Changing a two-helix minibinder against a bacterial lipoprotein

The target is a bacterial lipoprotein with a Yx(FWY)xxD motif. Its site consists of a short helical stretch and neighbouring loops.

Target sequence: MKKLLLTSVLLASVTMTSYANTSDNASSVSQNSTQSVPVSTLNGLLTDKNGMTLYTFDKDIANSGKSVCNDECAIYWPPLFAKDNAINDGDYSVITRDDGKKQWAFKGKPLYYWIKDKKVGDTTGDGFRNIWRIVKP

Starting binder, 65 residues: DEDREIYNYLKRNKKKLKRKRRRLRRALRRRPGNRRLRRKLELINIFLDEMEDILEDYEEELRRQ

Co-folded model of the target and the binder:
């Protein structure tokens, strides 16, 4: 099997002829992690990499490893999903939602989008019903 | 019309959430001291209030069209 060829260095040594760093292709190329935290800042506020504002929910308990905004709540407050292989990094951690999907958290609080934010820089969810907050990291 | 589609979707999901609340109220009547059920009911009521406000905003936006 080609994967066995990868695990069987023996066969890899056979191969060769240095076919252009195939191990780069097989081992995800230069070993770059896809697990980087997908956040940035804009005007002092926490955003995703595209500049869309992220929020926390006051009813989430910090560091509980859980989100209480599930199902219908997640329709208008979509989670900042993490990849299955994401790992904690500094103030950022990964929780498992009730449905098994992973979500990023900041200082133990799960992060969300707001469905009514339309463009970069929108913060129209801040203070919604006095329980949703922008994040100043 | 994206706003009308979102509005209709949220209305359908509001009905689903009301059914969940009815089932939870029934379960809580059987176990009135259950803190987990009380917390779930508190959260469902918060989410229904949110959906009411969101739906009202969409209704106003759709009326202006």
């Amino acid at each position: 099997m080609k994967k066995l060829l990868l695990t069987s260095v023996l066969l890899a040594s056979v191969t060769m002829t240095s076919y252009a760093n195939t191990s780069d292709n097989a081992s995800s190329v230069s070993q770059n992690s896809t697990q980087s935290v997908p956040v940035s800042t804009l005007n002092g506020l926490l955003t995703d990499k595209n500049g869309m504002t992220l929020y926390t929910f006051d009813k989430d308990i910090a560091n509980s490893g859980k989100s209480v905004c599930n199902d219908e709540c997640a329709i208008y407050w979509p989670p900042l999903f993490a990849k299955d292989n994401a790992i904690n990094d500094g103030d950022y951690s990964v929780i498992t939602r009730d449905d098994g999907k992973k979500q990023w958290a900041f200082k133990g609080k799960p992060l969300y989008y707001w469905i009514k934010d339309k463009k970069v820089g929108d913060t129209t969810g801040d203070g919604f019903r006095n329980i949703w907050r922008i994040v100043k990291p | 019309d994206e706003d009308r589609e979102i509005y209709n979707y949220l209305k359908r999901n509001k009905k689903k959430l009301k059914r969940k609340r009815r089932r939870l109220r029934r379960a809580l009547r059987r176990r009135p001291g259950n803190r987990r059920l009380r917390r779930k009911l508190e959260l469902i009521n918060i989410f229904l209030d949110e959906m009411e406000d969101i739906l009202e905003d969409y209704e106003e936006e759709l009326r202006r069209q």

The target's helical stretch presents E72, C73, I75 and Y76. Its loops add nonpolar side chains, including F57, W77, W114, I115, F128 and W132, and the charges of K59, D71, K116, K118 and R129. The binder's first helix runs past target I115, I75 and E72, while the second lies across Y76, F128 and R129. Nothing here is measured: all structures and outcomes are computed predictions.

1. The first variant changes Y to M at position 9 and M to L at position 51, and the predicted call is better than the start. On the first helix, M9 rests against target I75 as the tyrosine did, and on the second, L51 takes over the contact with target Y76. Binder K20 also settles against target E72, while binder N13 leaves I75. The new side chains may fit the same nonpolar partners more comfortably, though neither can be credited alone. Both are carried forward.

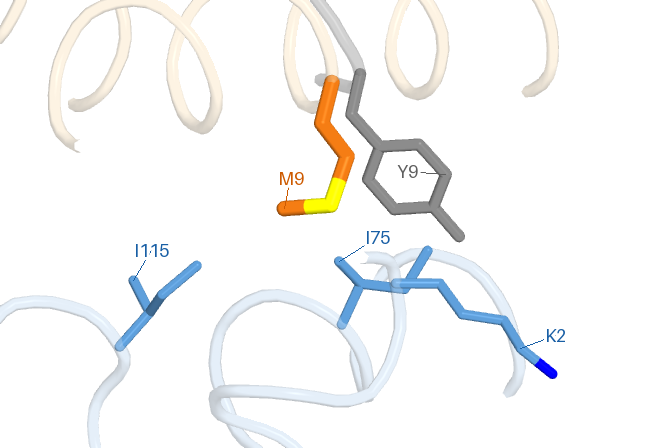
Y to M at position 9 near target I75 and I115, with the old side chain in gray, the new one in orange and target residues in blue. Here and below, any dashes link polar atoms that lie close in one sampled model; the discussion ignores those that don't recur across predictions.

2. What K to E at position 16 does to predicted binding, relative to the best design so far, is essentially nothing. The lysine only grazes target E72, and the glutamate lies against it, bringing like charges together. Perhaps this spot is exposed enough for water to soften the repulsion. K16 stays.

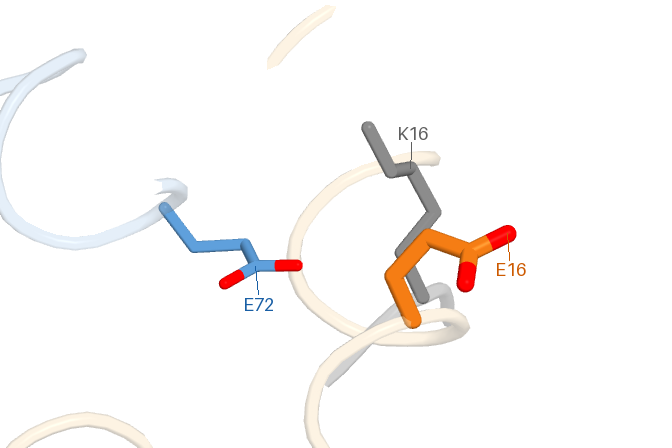
K to E at position 16, beside target E72.

3. Changing I to F at position 54 and D to Y at position 57 produces far looser predicted binding. Binder I54 sits against target Y76 and W114, while binder D57 just brushes target K116. The variant cannot be placed reliably, so there are no new contacts to read. A rigid ring may be too bulky at position 54, but the tyrosine could also be responsible. Neither is kept.

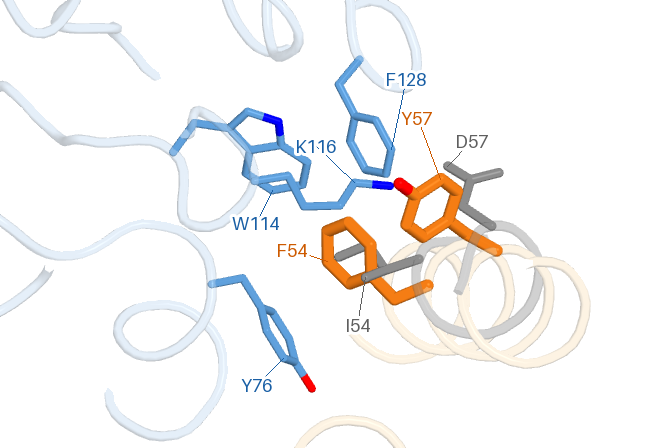
I to F at position 54 and D to Y at position 57, with target Y76, W114, K116 and F128.

4. The next variant has R to I at position 12 and L to N at position 17; predicted affinity falls below that of the best design so far. Position 12 has no lasting contact with either side chain. N17 still meets target E72, as the leucine did, but binder L10 comes away from target Y76 and binder K20 no longer lies along E72. Asparagine is polar and a poor helix former, so it may unsettle the first helix. Both changes are dropped.

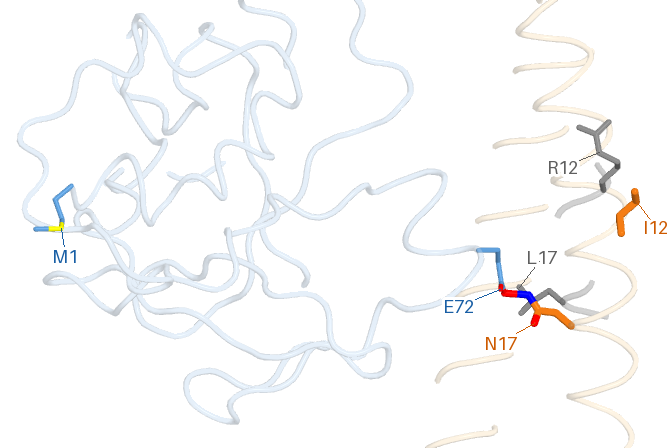
L to N at position 17 and R to I at position 12, with target M1 and E72.

5. The binder with N to V at position 13 is predicted to outbind the best design so far. The asparagine touches target E72 and hydrogen-bonds to its backbone. Valine gives up that bond but lies against both E72 and I75. Elsewhere, binder L10 reaches target I115 and binder E50 bonds to target W77, while binder I54 loses target F128. This single change earns the credit, probably because covering nonpolar I75 is worth more than a hydrogen bond that water can supply. V13 is carried forward.

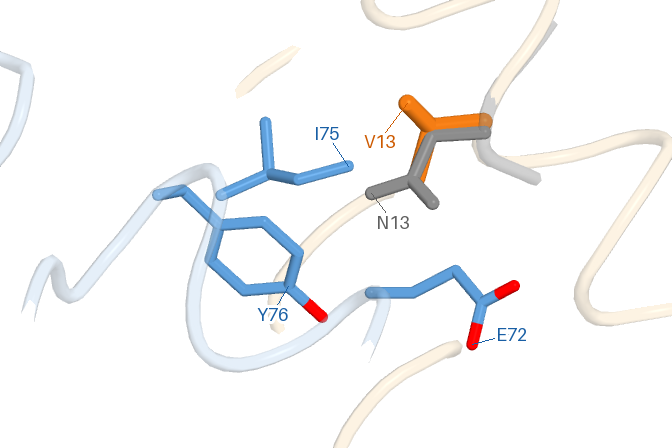
N to V at position 13, with target E72, I75 and Y76.

6. For M to R at position 9 with K to L at position 20, the predicted call is far worse. Methionine lies on target I75, which the arginine hardly reaches. K20 forms salt bridges with target D71 and E72, whereas leucine finds no stable partner. Binder L10, V13 and K16 lose contacts too. The first helix seems to lose both a nonpolar hold and a charged one, and their costs cannot be separated. M9 and K20 stay.

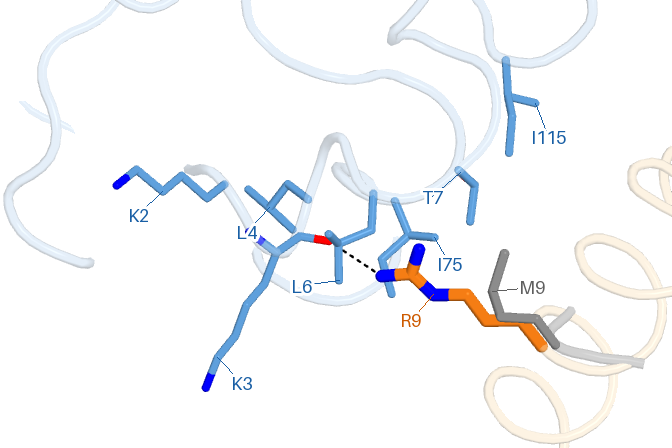
M to R at position 9, with target residues including L6, I75 and I115.

7. What L to I at position 17 and L to R at position 51 do to modelled binding is reduce it. R51 keeps the leucine's contact with target Y76, adds a hydrogen bond to it and forms a salt bridge with target E72. However, I17 only skims E72, where L17 sat against it, and binder K20 loses its hold on that glutamate. The arginine may merely displace K20 while paying to shed water, though the branched isoleucine may also contribute. Neither is kept.

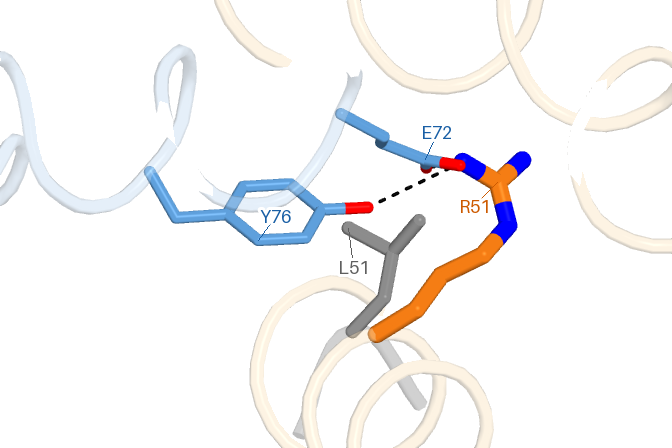
L to R at position 51, with target E72 and Y76.

8. Changing L to H at position 10 and K to S at position 16 produces much looser computed binding. Position 10 trades contact with target I115 for contact and a hydrogen bond with target Y76, and S16 replaces a salt bridge to target E72 with a hydrogen bond. Binder M9 and V13 both leave target I75, and the backbone hydrogen bond linking binder F47 to Y76 disappears. Since position 16 has already tolerated a charge reversal, I suspect the polar histidine in a nonpolar patch. Both changes are dropped.

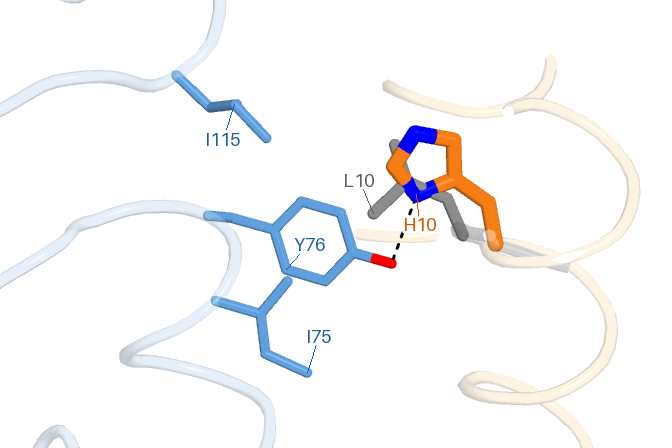
L to H at position 10, with target I75, Y76 and I115.

9. This variant has D to W at position 3 and E to I at position 50; predicted affinity drops sharply. Beforehand, D3 pairs with target K118, and E50 lies among target Y76, F128 and R129, hydrogen-bonding to W77 and W132. No dependable arrangement emerges for the variant. Isoleucine cannot accept hydrogen bonds from tryptophan rings, which is a plausible cause, but the charge at position 3 is gone as well. D3 and E50 stay.

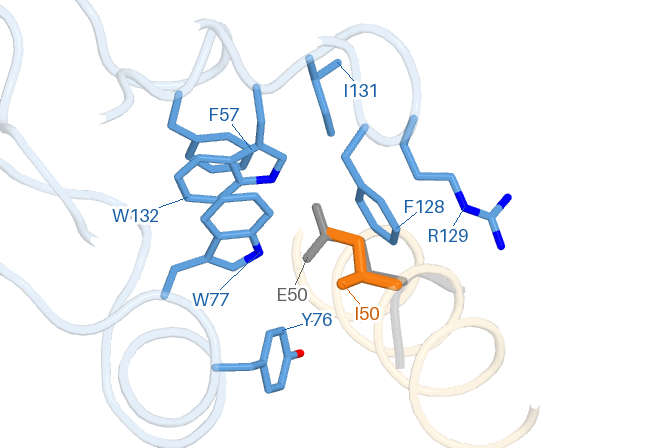
E to I at position 50, with target residues including Y76, W77, F128, R129 and W132.

10. The binder with E to D at position 42 and E to R at position 50 is predicted to fall far short of the best design so far. Again its placement is uncertain. E42 makes only glancing contact with target K59, so suspicion falls on position 50, where arginine would replace a hydrogen-bond acceptor with a donor and put positive charge beside target R129. Neither is kept.

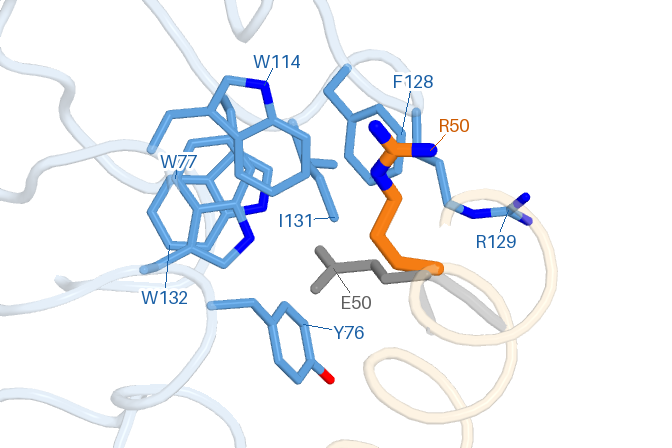
E to R at position 50, laid onto the earlier design's pose, with target residues including Y76, W77, R129 and W132.

11. For D to G at position 49 with I to L at position 54, the predicted call is better. Position 49 exchanges a salt bridge to target R129 for a backbone hydrogen bond. L54 keeps the isoleucine's contacts with target Y76 and W114 and extends to I115 and K116. Binder E50 switches a hydrogen bond from target W77 to Y76, and binder L10 leaves I115. Leucine branches farther from the backbone and may fill this space better, although the glycine's share is unknown. Both are carried forward.

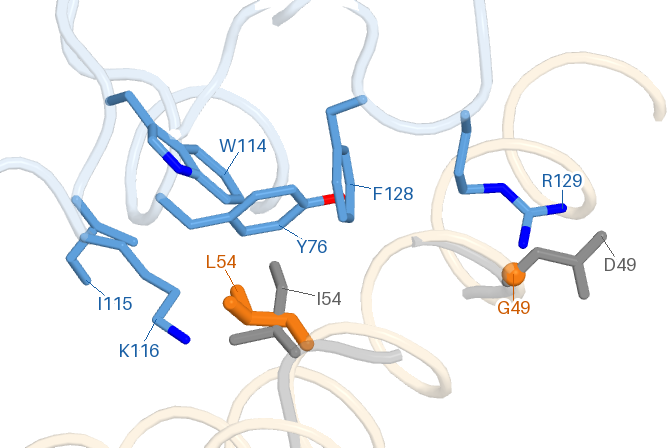
I to L at position 54 and D to G at position 49, with target Y76, W114, I115, K116, F128 and R129.

12. What I to T at position 6 and E to Y at position 42 do to predicted binding is next to nothing. The smaller threonine gives up most of the isoleucine's contact with target I115. Y42 leans on target K59 and hydrogen-bonds to it, where the glutamate had no consistent partner. The effects may cancel, or both may be minor. Neither is kept.

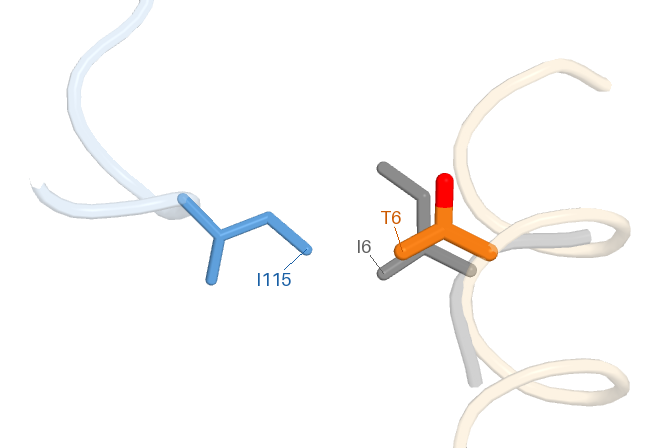
I to T at position 6, beside target I115.

13. Changing K to H at position 16 and L to R at position 54 produces far weaker predicted binding. K16 scarcely meets target E72, whereas L54 nestles among target Y76, W114, I115 and K116. The variant has no trustworthy placement, but the likelier culprit is the arginine, a positive charge in a largely nonpolar space next to a lysine. Both changes are dropped.

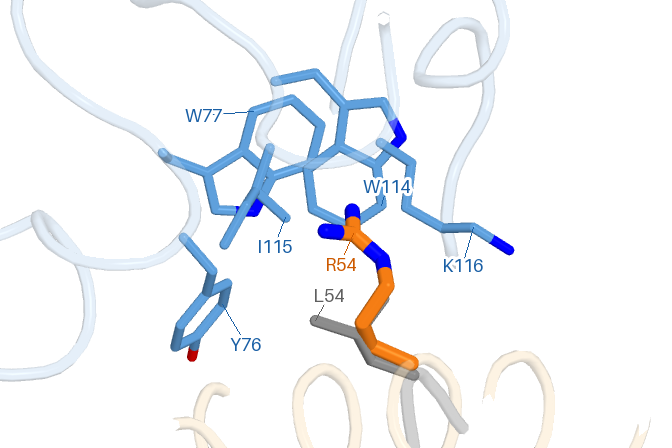
L to R at position 54, laid onto the earlier design's pose, with target Y76, W77, W114, I115 and K116.

14. This variant has K to R at position 16 and L to I at position 62; expected affinity is about level with the best design so far. Arginine turns the lysine's faint contact with target E72 into a salt bridge, while neither side chain at position 62 engages the target. An exposed ion pair often gains little over hydration, which may be the case here. Neither is kept.

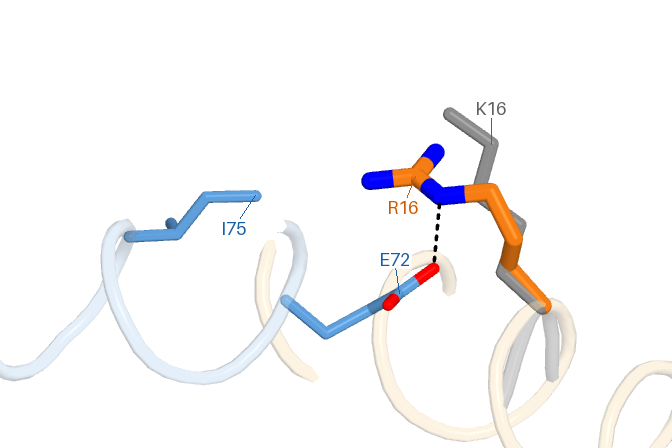
K to R at position 16, with the old binder laid onto the new pose, beside target E72 and I75.

15. The binder with K to R at position 16 alone is predicted to roughly match the best design so far. R16 lies along target E72 and forms the salt bridge that the lysine lacks here. With the change isolated, that extra contact still brings no evident benefit, and K16 stays.

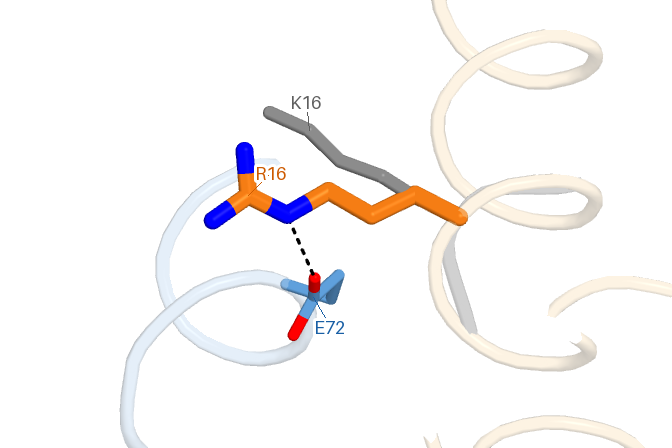
K to R at position 16, beside target E72.

16. For K to R at position 16 with E to A at position 61, the predicted call is no real difference. R16 again pairs with target E72, and the alanine removes the salt bridge from E61 to target K116. Since the arginine alone is neutral, the bridge at position 61 appears dispensable. Neither is kept.

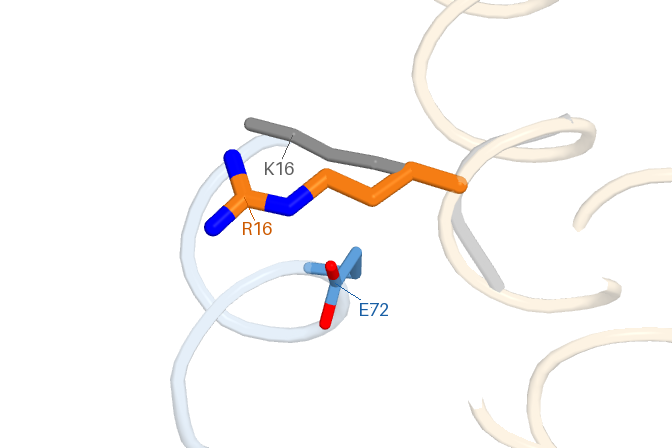
K to R at position 16, shown with target E72.

The best design overall is variant 11, which has a confidently modelled interface and is predicted to bind far better than the start. It carries Y to M at position 9, N to V at position 13, D to G at position 49, M to L at position 51 and I to L at position 54.

Final sequence: DEDREIYNMLKRVKKKLKRKRRRLRRALRRRPGNRRLRRKLELINIFLGELEDLLEDYEEELRRQ

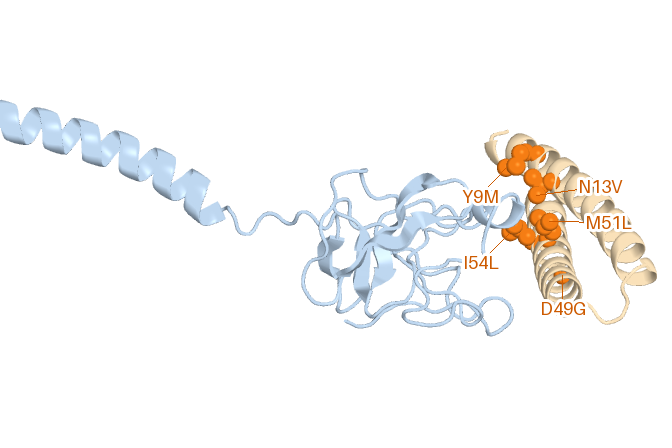
The whole final complex, with the target in pale blue, the binder in pale orange and the side chains that differ from the start as orange spheres.

On the binder's first helix, the predictions favor a nonpolar face of M9, L10, V13 and L17 over target I75, Y76 and the side chain of E72, with K20 meeting the target's acidic D71 and E72. Of these, only V13 has a benefit shown by a single change. On the second helix, they favor E50 hydrogen-bonding among the target's aromatic residues, L51 on target Y76 and L54 beside target W114 and I115. Binder L43, I46, F47 and D53 also line the interface but are untested.

Salt bridges from binder positions 16 and 61 appear to add little. The predictions argue against polar or charged side chains at positions 9, 10, 17, 51 and 54, an aromatic ring at 54, and replacing K20 or E50, though each warning rests on paired changes. Overall they favor well-fitted aliphatic side chains around target I75 and Y76, with that lysine and glutamate left in place.